# Shaping a minibinder for a DUF3301 protein

The target was a DUF3301 domain-containing protein from unclassified sequences, possibly just one domain of it.

Target sequence: MTPPGLLPLTLLAALAMAWWVNLRARAAALGRCRRVCTRRGVTLLDDTVALERYYLVRDATGRLRLGRVYRFEFNGPEQERGRGWVRLAGPVVVAVALERADGGADVEHPGTE

The starting minibinder, 65 residues long: DEEIREMEKKIIKEMLKAQILIGKITVYLAAKNPGISEEEVKFFLRLNRAVIDFMEEQLEDLENE

The site ran along a largely hydrophobic helical stretch of the target, from Leu6 past Thr10, Met17 and Trp20 to Arg24, and included the strand residues Arg63 and Arg65. The binder met it with two helices. Every structure and binding outcome here was computed rather than measured.

## 1. Phe44 to Ile, Glu65 to Gln

The binder's Phe44, in helix 2, lay against target Leu6, Leu7 and Thr10, while its terminal Glu65 formed a salt bridge with target Arg24. Following substitution with Ile and Gln respectively, predicted binding was enhanced, and this variant became the current lead.

Ile44 touched target Pro3 instead, and Gln65 hydrogen-bonded to Arg24. Other binder residues gained contacts with target Pro3, Pro4 and Leu6, so a smaller side chain may have let the target's N-terminal end settle differently. Neither substitution was tested alone.

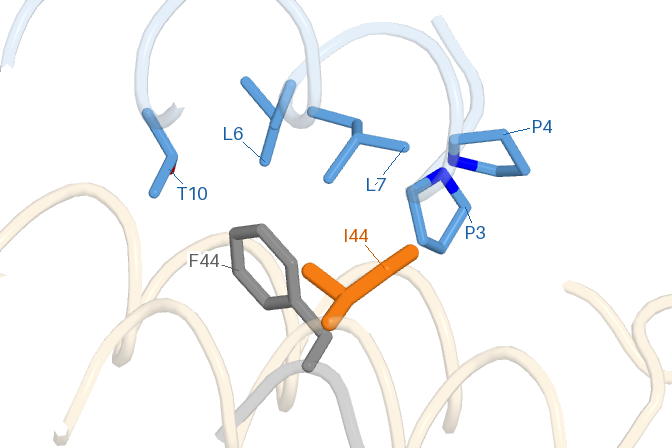
Phe44 to Ile near target Pro3, Leu6, Leu7 and Thr10, with the old side chain gray, the new one orange and target residues blue. Here and below, any dashes link polar atoms that lie close in one sampled model; the discussion ignores those that don't recur across predictions.

## 2. Met15 to Phe, Phe54 to Tyr

Binder Met15, in helix 1, touched target Met17, and binder Phe54, in helix 2, covered target Met17, Ala18 and Val21. By the model's reckoning, this variant was a far weaker binder than the current lead.

It could not be placed reliably on the target. Extra bulk at 15 or a hydroxyl at 54 might have disturbed this nonpolar patch.

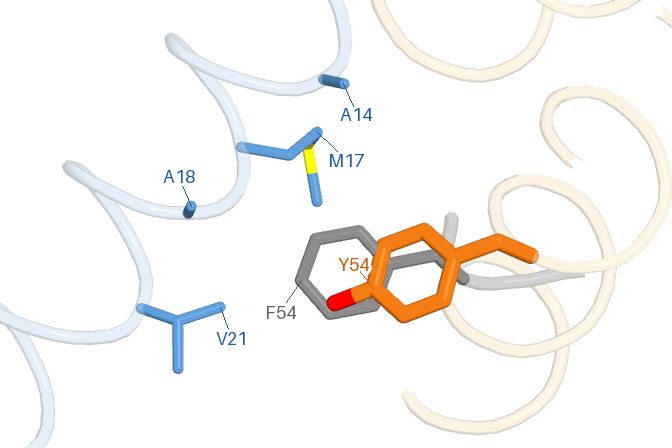
Phe54 to Tyr, overlaid on the earlier pose, near target Met17, Ala18 and Val21.

## 3. Ala18 to Leu, Ile44 to His

The binder's Ala18, in helix 1, had no lasting target contact, and its Ile44 touched target Pro3. The variant's affinity was estimated to be higher than that of the current lead, so both substitutions were carried forward.

His44 lay against target Leu6, Leu7 and Thr10, as Phe once had, and added a hydrogen bond to Thr10. A ring with polar nitrogens plausibly suited a hydroxyl set among leucines. Some helix 1 contacts disappeared, and although Leu18 made no steady contact, it could have contributed indirectly.

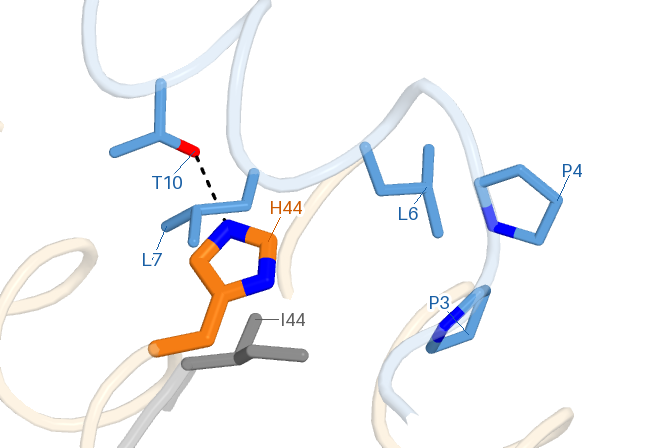
Ile44 to His near target Pro3, Leu6, Leu7 and Thr10.

## 4. Glu40 to Asp, Glu57 to Lys

In binder helix 2, Glu40 now had no consistent partner, whereas Glu57 rested against target Arg63 and Arg65, forming a salt bridge with Arg63. Seemingly, the variant's modelled affinity, compared with that of the current lead, was lower.

Asp40 found no partner either. Lys57 still touched Arg65 but brought a positive charge beside it, so repulsion was a likely contributor.

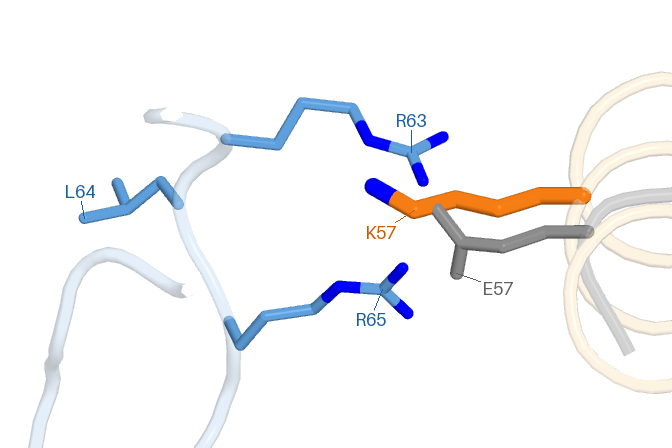
Glu57 to Lys near target Arg63 and Arg65.

## 5. Asn48 to Lys, Phe54 to Met

Binder Asn48, in helix 2, grazed target Thr10, while binder Phe54 covered target Met17 and Val21. For the modelled complex, this pair of substitutions was a strongly affinity-reducing change.

Lys48 gained a hydrogen bond to Thr10, but binder Gln19 lost its own. Met54 did not retain the Val21 contact, and helix 1 also lost interactions with target Met17 and Trp20. The new contacts may have come at the expense of better ones.

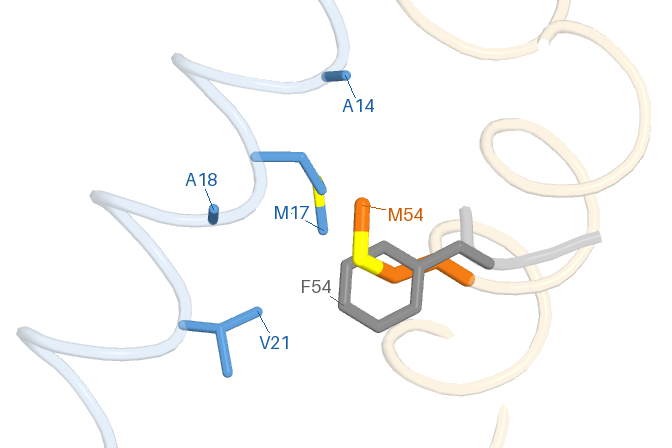
Phe54 to Met near target Met17, Ala18 and Val21.

## 6. Leu29 to Met, Asp61 to Val

Binder Leu29, in helix 1, touched target Pro3. At the interface's other end, Asp61 in binder helix 2 formed a salt bridge with target Arg65 and touched target Pro91. Following these substitutions, predicted binding fell far below that of the current lead.

No dependable arrangement emerged. Valine cannot form a salt bridge and favors helices poorly, but Met29 could also have been responsible.

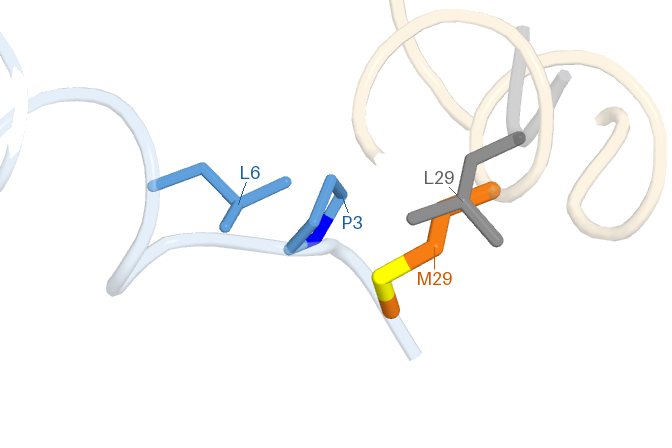
Leu29 to Met near target Pro3 and Leu6.

## 7. Phe54 to Leu, Leu62 to Ile

In binder helix 2, Phe54 met target Met17 and Val21, and Leu62 met target Trp20 and Arg24. By the model's reckoning, this variant was about as good a binder as the current lead, which was retained.

Leu54 kept Met17 and Ile62 kept Trp20. Other contacts disappeared, including binder Glu57's salt bridge to target Arg63, suggesting that hydrophobic cover of Met17 and Trp20 mattered more.

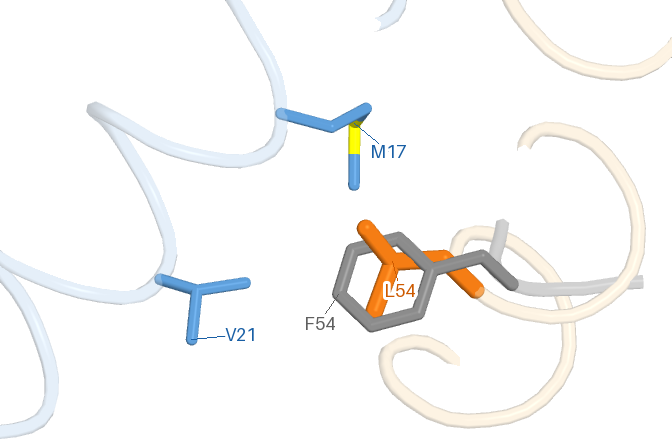
Phe54 to Leu near target Met17 and Val21.

## 8. Glu57 to Leu

Binder Glu57 lay against target Arg63 and Arg65, pairing its charge with Arg63. The Leu variant's affinity was estimated to be higher than that of the current lead, which it replaced.

Leu57 gave up the salt bridge and rested on Arg65. Arginine has a hydrocarbon stem that leucine can cover, and this, perhaps with the lower cost of removing water from an uncharged side chain, could explain the gain.

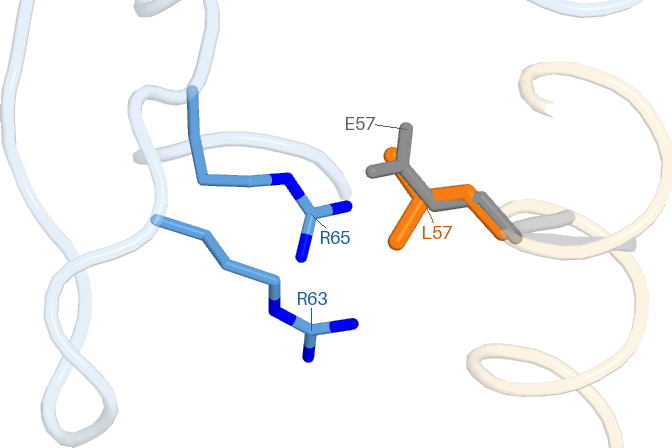
Glu57 to Leu near target Arg63 and Arg65.

## 9. Ile25 to Leu, Val41 to Asn

Ile25 in binder helix 1 touched target Leu6, while Val41 in binder helix 2 had no stable target contact. Seemingly, the variant's computed affinity was far lower than that of the current lead.

Its placement was uncertain, so contacts could not explain the loss. Asparagine may have destabilized the binder's helix, or leucine's different branching may have fitted poorly.

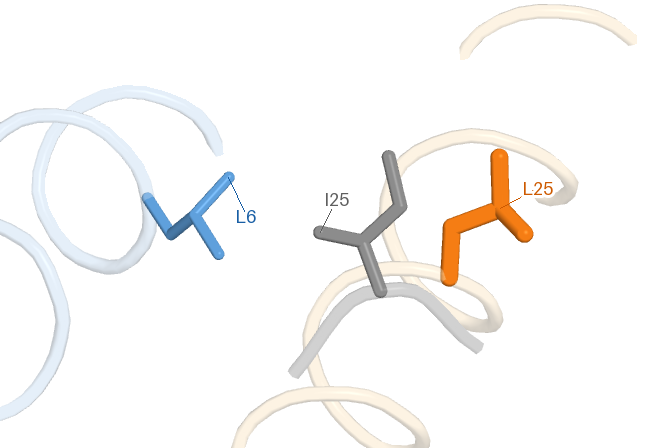
Ile25 to Leu, overlaid on the earlier pose, near target Leu6.

## 10. Thr26 to Gly, Gln65 to Pro

Binder Thr26, in helix 1, only brushed target Leu6, as the binder's Gln65 did target Arg24. For the modelled complex, these substitutions reduced affinity relative to the current lead.

Gly26 still brushed Leu6, and Pro65 had no regular partner. Binder His44 lost its packing against target Thr10, although binder Val51 and Phe54 gained contacts. Glycine's flexibility might have loosened helix 1.

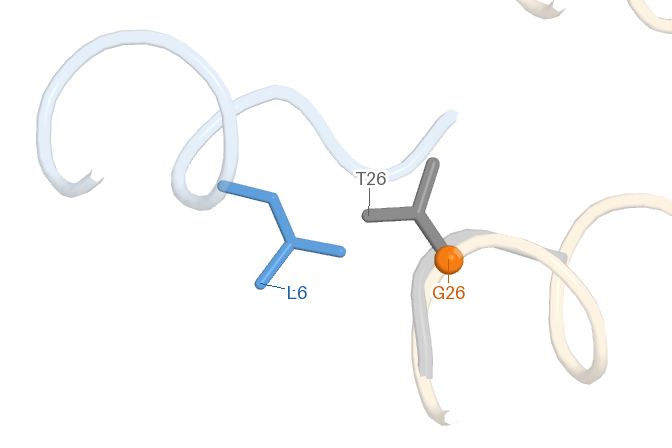
Thr26 to Gly near target Leu6.

## 11. Phe54 to His

Binder Phe54, lying across target Met17 and Val21, was now changed alone. Following substitution with His, predicted binding was reduced relative to the current lead.

His54 kept only Met17. Since the Leu54 variant had also lost Val21 without evident cost, histidine's polarity was the likelier problem.

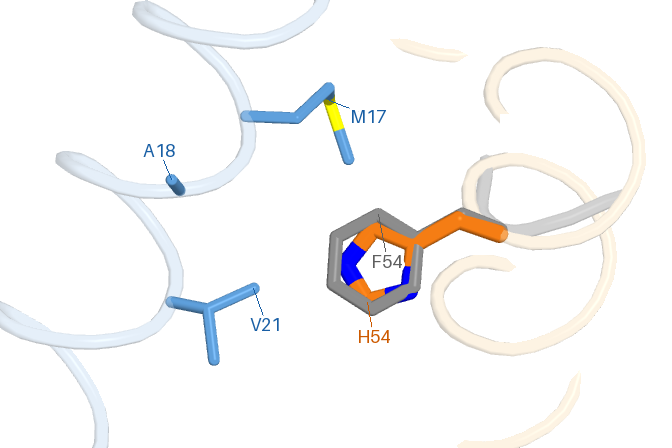
Phe54 to His near target Met17, Ala18 and Val21.

## 12. Leu57 to Trp

Binder Leu57 rested on target Arg65. By the model's reckoning, the Trp variant was a much weaker binder than the current lead.

No trustworthy complex was obtained. Tryptophan can stack against arginine, but here its large ring was probably difficult to accommodate.

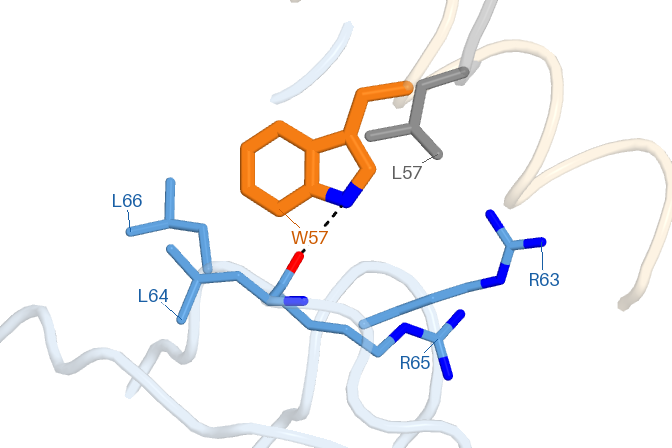
Leu57 to Trp near target Arg63, Leu64, Arg65 and Leu66.

## 13. Ile22 to Met, Glu60 to Ile

Ile22 in binder helix 1 touched target Leu9, and Glu60 in binder helix 2 formed a salt bridge with target Arg63. The variant's affinity was estimated to be far lower than that of the current lead.

Met22 reached target Leu6, Leu9 and Thr10, while binder Gln19 lost its packing against Thr10. Ile60 scarcely reached Arg63. Crowding near Thr10, the missing salt bridge, or both could have been costly.

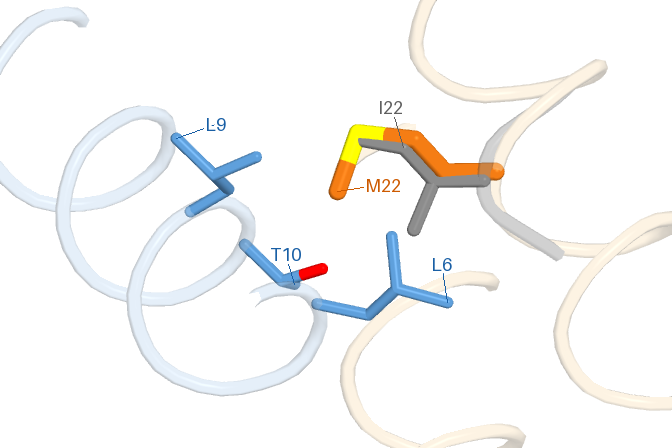
Ile22 to Met near target Leu6, Leu9 and Thr10.

## 14. Met15 to Gln, Gln19 to Leu

In binder helix 1, Met15 touched target Met17, and Gln19 lay against target Thr10 and hydrogen-bonded to it. Seemingly, the variant's predicted affinity, compared with that of the current lead, was much lower.

Its binding geometry remained unresolved. The substitutions exchanged polar and nonpolar character, which may have mismatched either partner.

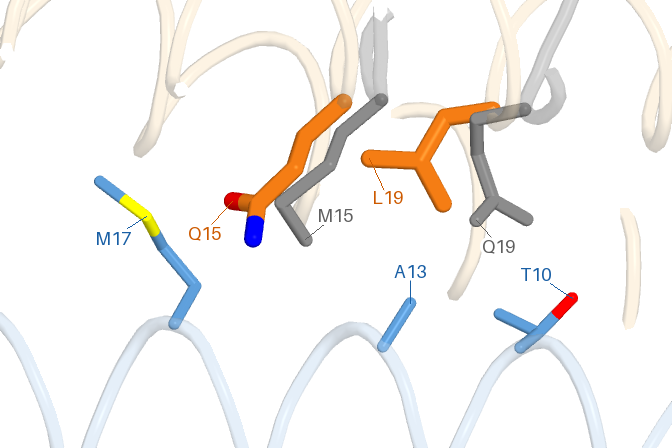
Met15 to Gln and Gln19 to Leu near target Thr10, Ala13 and Met17.

## 15. Glu8 to Val, Gln58 to Ile

Binder Glu8, in helix 1, touched and hydrogen-bonded to target Trp20 and formed a salt bridge with target Arg24. Binder Gln58, in helix 2, nestled among target Met17, Trp20 and Val21. For the modelled complex, this was a sharply affinity-reducing change from the current lead.

The binder had no convincing position. Valine could not reproduce Glu8's polar bonds, and branched isoleucine may have fitted poorly at 58.

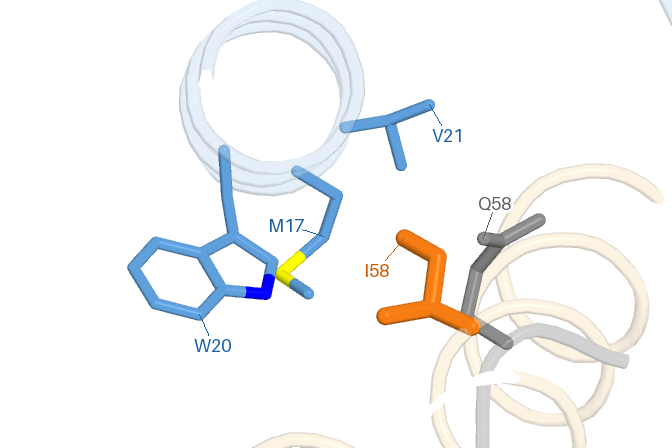
Gln58 to Ile near target Met17, Trp20 and Val21.

## 16. Asn48 to His, Leu57 to Trp

Binder Asn48 skimmed target Thr10, and binder Leu57 lay on target Arg65. Following these substitutions, predicted binding was greatly reduced relative to the current lead.

The new contacts could not be established. Trp57 alone had already caused a large predicted loss, so little could be inferred about His48.

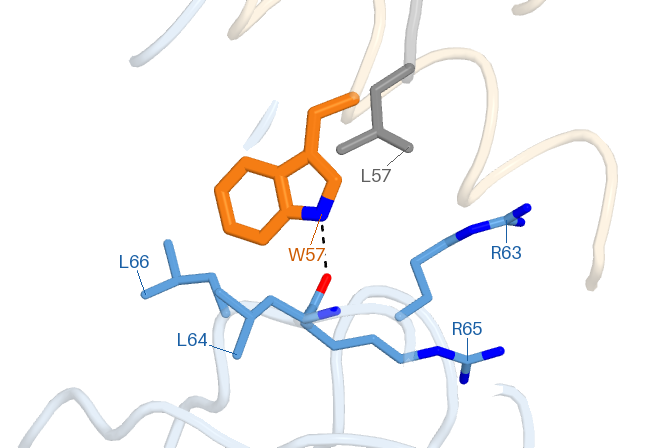
Leu57 to Trp beside target Arg63 through Leu66.

## What the predictions favored

The best design was variant 8, predicted to bind far better than the start, with a confidently modelled interface. It carried Ala18 to Leu, Phe44 to His, Glu57 to Leu and Glu65 to Gln.

Final sequence: DEEIREMEKKIIKEMLKLQILIGKITVYLAAKNPGISEEEVKFHLRLNRAVIDFMELQLEDLENQ

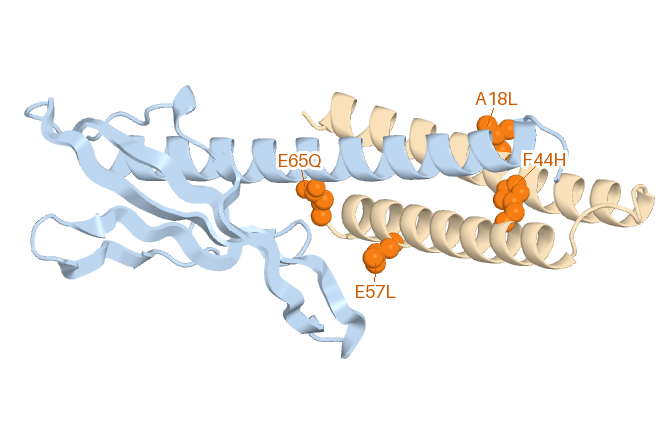
The final complex, with the target pale blue, the binder pale orange and side chains that differ from the start as orange spheres.

The predictions favored a hydrophobic binder face: Ile22, Ile25, Leu29, Phe43 and Leu47 along the target's N-terminal stretch, and Ile12, Met15, Val51, Phe54, Met55 and Leu62, joined by Gln58, from target Ala14 to Val21. Binder position 54 suited Phe and apparently tolerated Leu.

They also favored polar side chains where the target offered partners: binder Gln19 and His44 at target Thr10, and binder Glu8 at target Trp20 and Arg24. Beside target Arg63 and Arg65, the preferred binder had a medium-sized hydrophobic Leu57, with Glu60 and Asp61 supplying the salt bridges.

The clearest choices to avoid, each tested alone, were His at 54 and Trp at 57. Paired substitutions argued less directly against a positive charge at 57, helix-weakening residues at 26 and 41, and hydrophobic replacements for the polar side chains at 8, 19, 58, 60 and 61.